The target was a rhodanese-like domain-containing protein from a Chloroflexota bacterium, and the binder was an antibody Fv. The site spanned helices, loops and strands, with a hydrophobic patch bordered by charged side chains. Every structure and binding outcome here came from computation, not experiment.

Target sequence: MIQEVDLQRAKELIGEGIPIVDVREQRDYDSAHVPGAVHIPLNDILMDTSILPEGDILFVCNVGVTSRVASEMALAAGRANVYNMSDGTKGWVAEGNPVDSA

Starting heavy chain (HC) and light chain (LC): VH: QVQLVESGGGVVQPGGSLRLSCAASGFTFSLSLMHWVRQVPGKGLEWVAIIWDSGSSTYYADSVQGRFTISRDNSKKTLFLRMNSLRAEDTAVYYCAKTNFFYLGFDYWGQGTLVTVSS VL: DIQMTQSPSTLSASVGDRVTITCRASQGISIFLAWYQQKPGKAPKLLIYKADDLESGVPSRFSGSGSGTEFTLTITSLQPEDFATYYCQQGEDGFTFGQGTKVEIK

This is the structural model for those sequences.
Amino acid sequence: MIQEVDLQRAKELIGEGIPIVDVREQRDYDSAHVPGAVHIPLNDILMDTSILPEGDILFVCNVGVTSRVASEMALAAGRANVYNMSDGTKGWVAEGNPVDSA
Amino acid sequence: QVQLVESGGGVVQPGGSLRLSCAASGFTFSLSLMHWVRQVPGKGLEWVAIIWDSGSSTYYADSVQGRFTISRDNSKKTLFLRMNSLRAEDTAVYYCAKTNFFYLGFDYWGQGTLVTVSS
Amino acid sequence: DIQMTQSPSTLSASVGDRVTITCRASQGISIFLAWYQQKPGKAPKLLIYKADDLESGVPSRFSGSGSGTEFTLTITSLQPEDFATYYCQQGEDGFTFGQGTKVEIK
């Protein structure tokens, strides 16, 4: 199942060690991303879902739309639980949370 | 057959308020992301707002942020747009639209409802 | 915001012509581009999604191509019902439409 999560819930999942996948283009990831996020562009996921980390995944993009597509692809490929950060990286930054850069 | 039917458009003075509705049928409304998109008559299209399937999250175009509120009632299969502090540049035909997630495009649109902001 | 620029703004053509419309993004959008057809007084109709995938029920004379920043819509044999305005739309970061291309009868 896909769970839409707000920033508070996303932080709880991250604190519990869930793999974070940022599905944006390289430029956006390099500029600012959620700390610990692995960069896997959405188109790469559409081409081959086996490149995703094993287990449950927290997907992130800018506003939660393209990361929802990634969540749907992961679910269709047999994942039991996937999480979509619906506020996205833009919401993460707007709340004043820390970011990493390349 | 997917149907989206907008209503609530009309003429309103600058600074006024209006509430649009979109009645949905023919698909699982409560599992769909919904949008408002507008078009100045004879001109181009501008995305306005998105609401997630539960209604817990929303996102707005900069041009309407703080003035418009998107909401939904999943039990009534209805999408809403509350428009406050209306300006002349908000004059447009307003469409509700459904996103197909695999497509990242708007696969179904309503017929539109006209909002005219004039003094 | 990602800006989408279509060319040409207006195109005159005859039935049977091959028509090509281009769309350029201000930054890379991968394949996340859709094309729409709109006739006067009607809502837009989705033709193509993910740059080159044809929406169900759309005639095969329509095709899309491109990735990154440059995209093309092609109509291989223009029909009378194809005279309309065409819009591109990116979905990589928010949603932004091109300004439209009007295809008119010559």

Numbering runs sequentially along each chain, and residues without an HC or LC label belong to the target. At the start, HC CDR-H2 lay across E4, V63 to V65 and S86, while CDR-H3 covered the helix bearing T66, R68, V69, E72 and M73. LC CDR-L1 met L42, N43 and L46, and CDR-L3 reached E25, N62, V65 and K90. The starting design served as the first lead.

## Variant 1: LC I31N

Predicted affinity following LC I31N, with the current lead as reference, decreased sharply. In CDR-L1, isoleucine had rested against N43, and asparagine hydrogen-bonded to it instead. However, LC F32 lost L46 and HC F101 lost R68, suggesting that the polar bond could not replace the support of a nonpolar side chain.

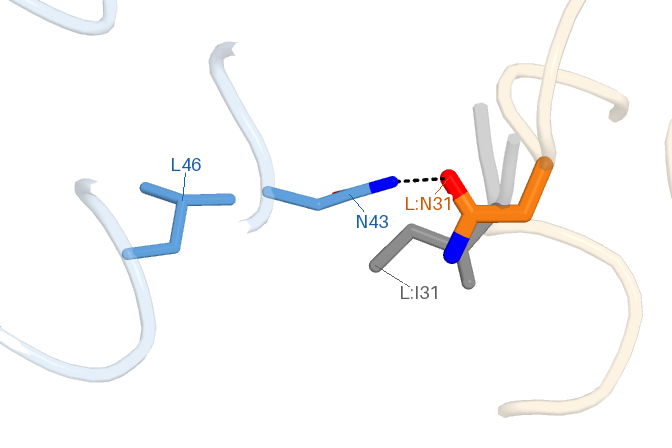
LC I31N beside target N43 and L46, with the old side chain gray, the new one orange and target residues blue. In every panel, a dashed line is a polar contact in that particular model; only those that persist from model to model count as bonds in the text.

## Variant 2: HC Y59F

With HC Y59F in place, modelled binding fell steeply. Both rings lay against V63 at this CDR-H2 position. The substitution removed only the hydroxyl, which had no identified hydrogen bond to the target, so the contacts left the loss unexplained.

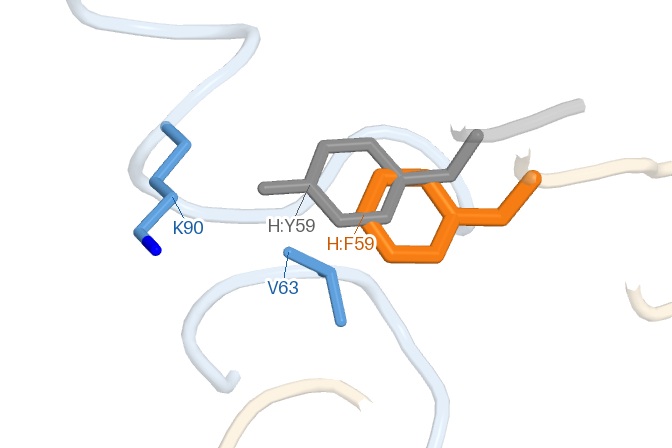
HC Y59F with target V63 and K90.

## Variant 3: HC S54D

Against the current lead, HC S54D was predicted to leave the antibody a poorer binder. Neither side chain held a consistent target contact from this CDR-H2 position. Extra negative charge beside HC D53, itself near E4, may have been unfavorable, but no direct contact showed this.

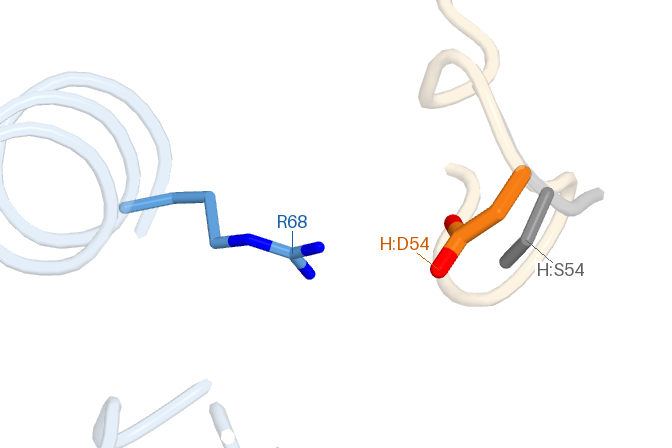
HC S54D near target R68, with the old binder laid onto the new pose.

## Variant 4: HC F101V

The computed binding verdict for HC F101V was a large improvement. In CDR-H3, phenylalanine had leaned on R68, whereas valine fitted against both R68 and V69. A compact aliphatic group probably sat more closely on this helix than a ring could. The variant became the current lead.

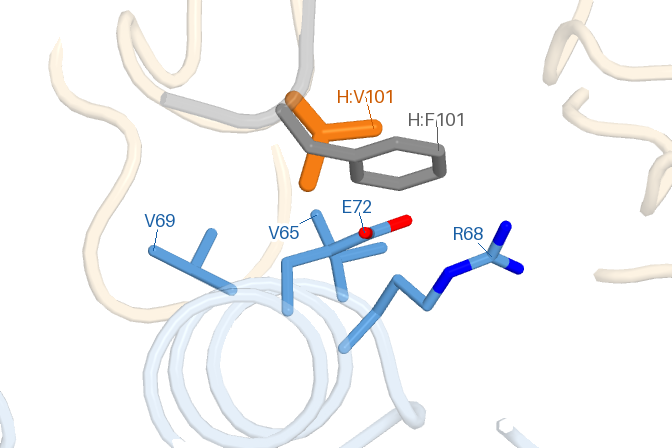
HC F101V with target V65, R68, V69 and E72.

## Variant 5: HC F102H + LC F32L + LC G91T

The predicted affinity of HC F102H + LC F32L + LC G91T was far lower than the current lead's. HC F102 had covered E72 and M73, but histidine only grazed E72. At LC 32, leucine kept L42 and reached T66 while giving up N43 and L46. LC T91 merely brushed V65 and T66.

Elsewhere, LC I31 shifted from N43 to L46, HC V101 lost V69, and HC L104 lost T66. Reduced aromatic coverage was a plausible cause, though no single substitution could be blamed.

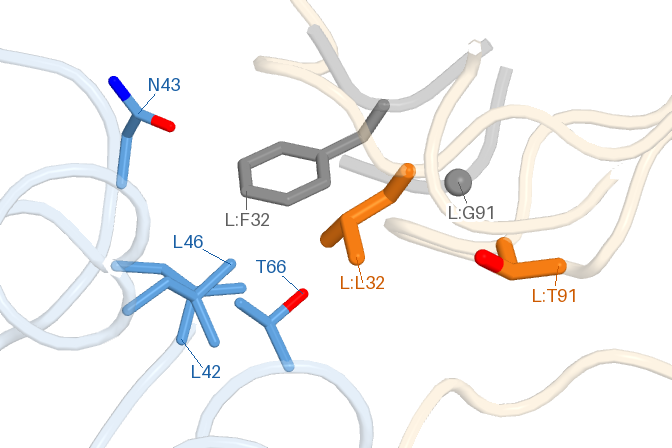
LC F32L + LC G91T with target L42, N43, L46 and T66.

## Variant 6: HC Y59E

Once the binder acquired HC Y59E, the complex was expected to be much less stable. Glutamate gave up the tyrosine's contact with V63 and sat near D87, where like charges probably repelled. HC W52 gained a hydrogen bond to E4, but LC E92 lost its bond to the E25 backbone. Neither replacement tried had matched tyrosine.

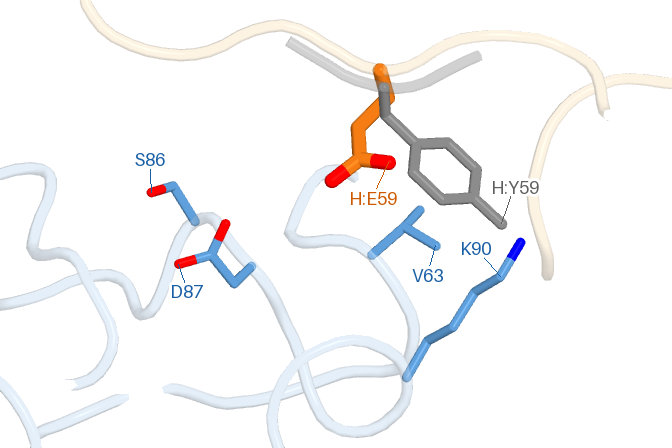
HC Y59E with target V63, S86, D87 and K90.

## Variant 7: LC I31L

Following LC I31L, predicted affinity decreased greatly relative to the current lead. Leucine scarcely reached N43, and HC V101 lost R68. Since asparagine had also fared badly, the position seemed to need isoleucine's β-branched shape as well as its nonpolar character.

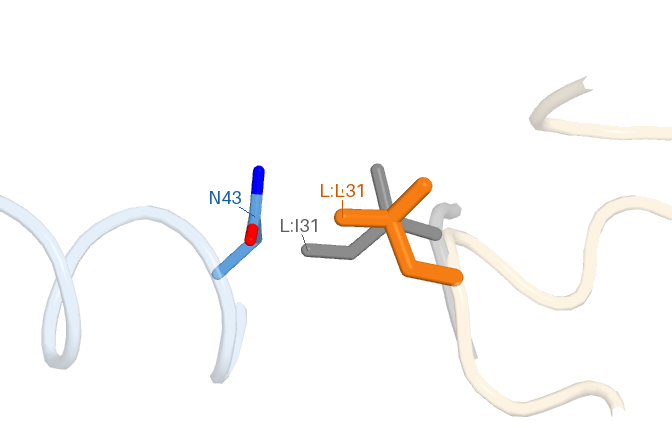
LC I31L with target N43.

## Variant 8: HC V101Y

With HC V101Y in place, computed binding fell markedly. Tyrosine lay against E72 and abandoned R68 and V69, both of which valine had contacted. As with the original phenylalanine, an aromatic ring appeared too bulky to settle against V69.

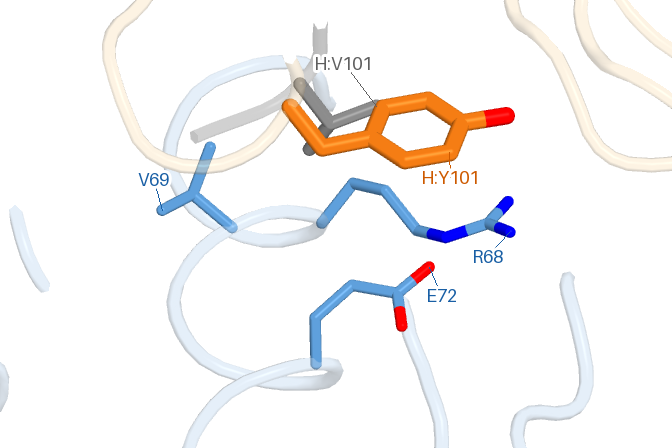
HC V101Y with target R68, V69 and E72.

## Variant 9: LC E92Y

Against the current lead, LC E92Y was predicted to make a better binder. In CDR-L3, glutamate had hydrogen-bonded to the E25 backbone while holding its charge close to acidic E25 and D28. Tyrosine kept that bond, added one to D28, and spread across R24, E25 and D28. LC S30 also came against E25.

Relief of repulsion and a broader contact surface probably both helped. This variant became the current lead, carrying HC V101 with it.

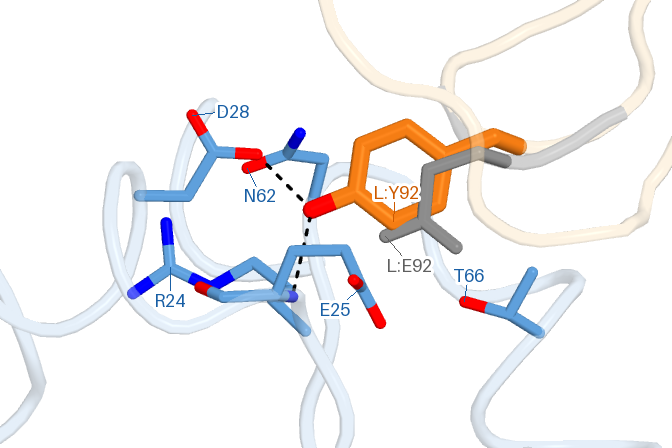
LC E92Y with target R24, E25, D28, N62 and T66.

## Variant 10: HC W52Y

For HC W52Y, the modelled binding verdict was much worse. The CDR-H2 tryptophan had spanned E4, G64 and V65. Tyrosine stayed against E4 and hydrogen-bonded to the G64 backbone, but no longer lay across G64 and V65. The larger indole surface was apparently worth more than the new bond.

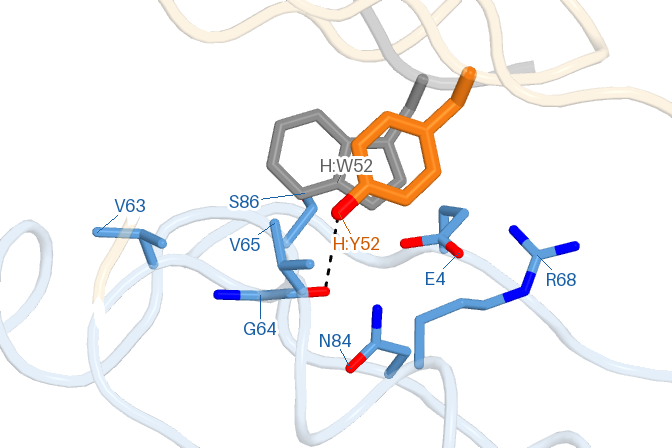
HC W52Y with target E4, V63, G64, V65, R68, N84 and S86.

## Variant 11: HC D53W

The HC D53W variant's predicted affinity was far below the current lead's. Aspartate had formed a salt bridge with R68, despite lying near E4. Tryptophan could not supply that charge pairing, and its bulk may have crowded CDR-H2. The variant could not be placed reliably, so its contacts remained unknown.

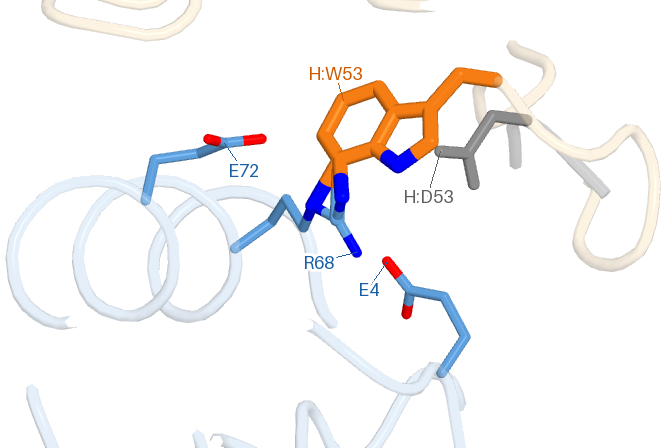
HC D53W with target E4, R68 and E72.

## Variant 12: HC D53Y + HC S54H + LC D93L

With HC D53Y + HC S54H + LC D93L, the complex was expected to be far less stable. The substitutions removed the acids that paired HC D53 with R68 and LC D93 with K90, along with the latter's hydrogen bond to N62. HC S54 had held no regular contact. No trustworthy binding geometry emerged, and the individual effects could not be separated.

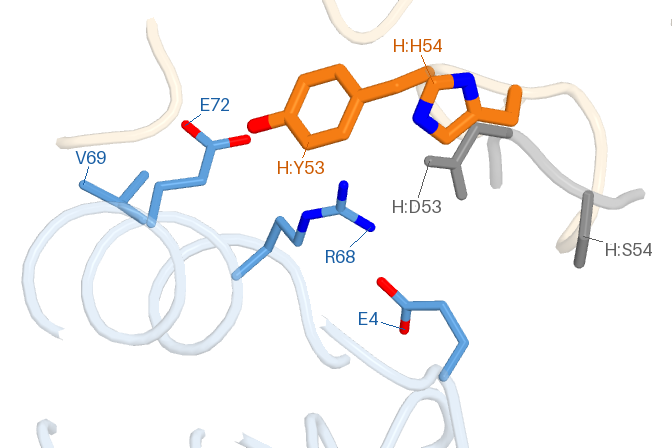
HC D53Y + HC S54H with target E4, R68, V69 and E72.

## Variant 13: LC Y92I

Predicted affinity after LC Y92I decreased sharply from that of the current lead. Isoleucine touched E25 and T66, but lost R24, D28 and the hydrogen bonds. HC V101 also lost V69, and LC S30 lost E25. Because isoleucine was uncharged too, tyrosine's advantage probably involved its ring and hydroxyl as well as its neutrality.

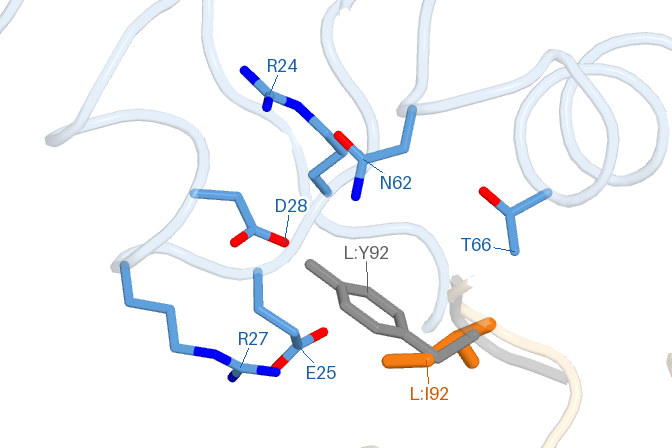
LC Y92I with target R24, E25, R27, D28, N62 and T66.

## Variant 14: HC D53Y

With HC D53Y alone, modelled binding fell steeply. Tyrosine lay along R68 and E72 and hydrogen-bonded to E72, but the salt bridge was gone. HC W52 lost G64, HC V101 lost R68, and HC L104 lost T66. Together with the tryptophan result, this suggested that a small acid suited the position better than a large ring.

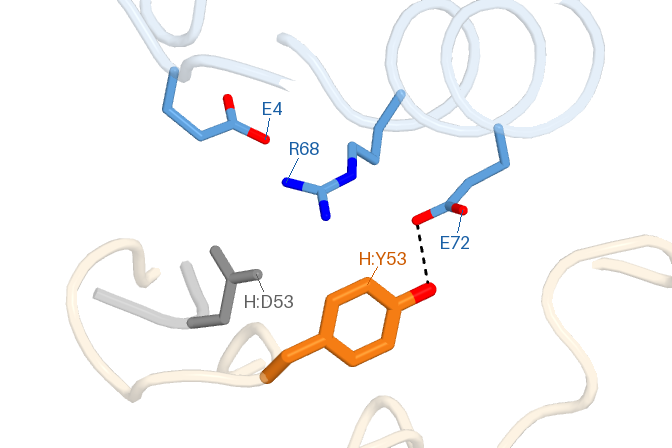
HC D53Y with target E4, R68 and E72.

## Variant 15: HC L33Y + LC D93N + LC F95P

Against the current lead, HC L33Y + LC D93N + LC F95P was predicted to give a far poorer binder. HC L33, in CDR-H1, had only skimmed R68. In CDR-L3, asparagine removed the charge that paired with K90, while proline replaced the ring on V65 and may have distorted the loop. The complex could not be modelled with confidence, leaving the cause unresolved.

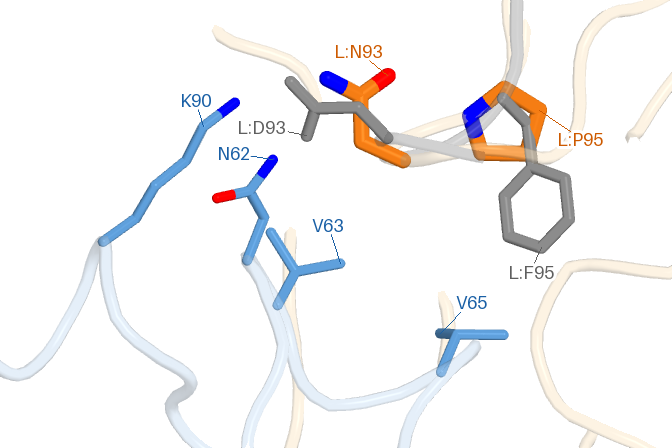
LC D93N + LC F95P with target N62, V63, V65 and K90, the variant laid onto the earlier design's pose.

## Variant 16: HC L33F + HC S54N + HC V101L

The computed binding verdict for HC L33F + HC S54N + HC V101L was an improvement. HC F33 settled against R68, which leucine had only skimmed. HC L101 kept R68 and V69 but dropped the contact valine had by then made with E72. HC N54 had no persistent target contact, and LC F95 lost V65.

Fuller coverage of R68 may have helped, though none of these substitutions was tested alone. The variant became the current lead.

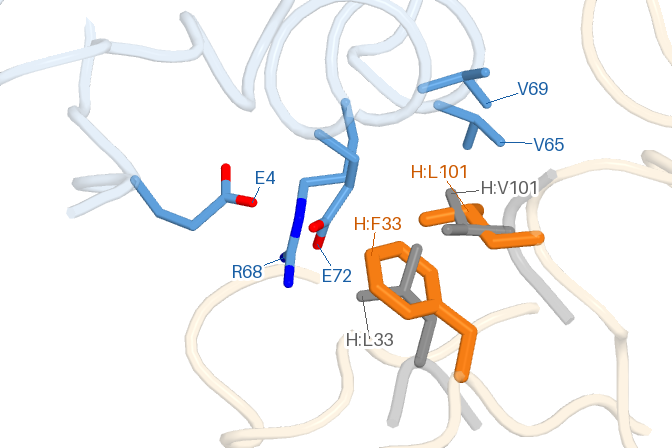
HC V101L + HC L33F with target E4, V65, R68, V69 and E72.

## The final design and the target's preferences

Variant 16 was the best design overall, differing from the start by HC L33F + HC S54N + HC F101L + LC E92Y. Its interface was modelled with confidence, and its predicted binding was far better than the starting design's.

Final sequences: VH: QVQLVESGGGVVQPGGSLRLSCAASGFTFSLSFMHWVRQVPGKGLEWVAIIWDNGSSTYYADSVQGRFTISRDNSKKTLFLRMNSLRAEDTAVYYCAKTNLFYLGFDYWGQGTLVTVSS VL: DIQMTQSPSTLSASVGDRVTITCRASQGISIFLAWYQQKPGKAPKLLIYKADDLESGVPSRFSGSGSGTEFTLTITSLQPEDFATYYCQQGYDGFTFGQGTKVEIK

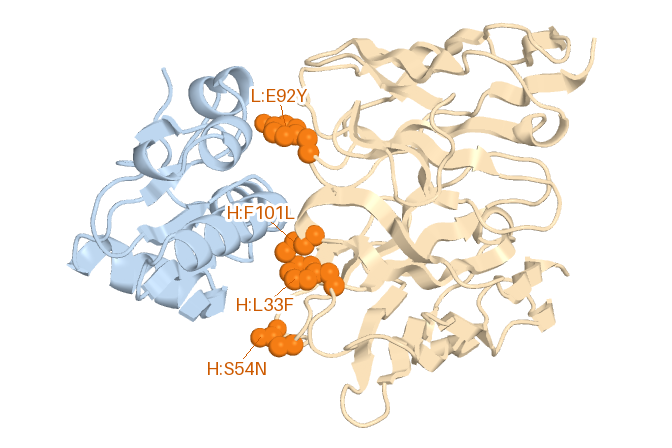
The final complex, with the target pale blue, the binder pale orange and side chains that differ from the start as orange spheres.

Around R68 and V69, the predictions favored aspartate at HC 53 for the salt bridge and an aliphatic side chain at HC 101. HC F33, HC F102 and HC L104 completed the cover of that helix, though none was tested individually. The neighboring surface favored tryptophan at HC 52 across E4, G64 and V65, and tyrosine at HC 59 against V63.

On the LC side, the predictions favored isoleucine at LC 31 against N43 and tyrosine at LC 92, offering a ring and hydrogen bonding to the R24, E25 and D28 patch. LC F32 on L42, N43 and L46, and LC D93 at N62 and K90, also looked worth keeping, although they were changed only in combinations.

The predictions disfavored acids at HC 54, at HC 59 near D87 and at LC 92 near E25 and D28, as well as aromatic rings at HC 53 and HC 101. They also argued against giving up close nonpolar contact for a new hydrogen bond, and against assuming that a similar side chain would fit equally well.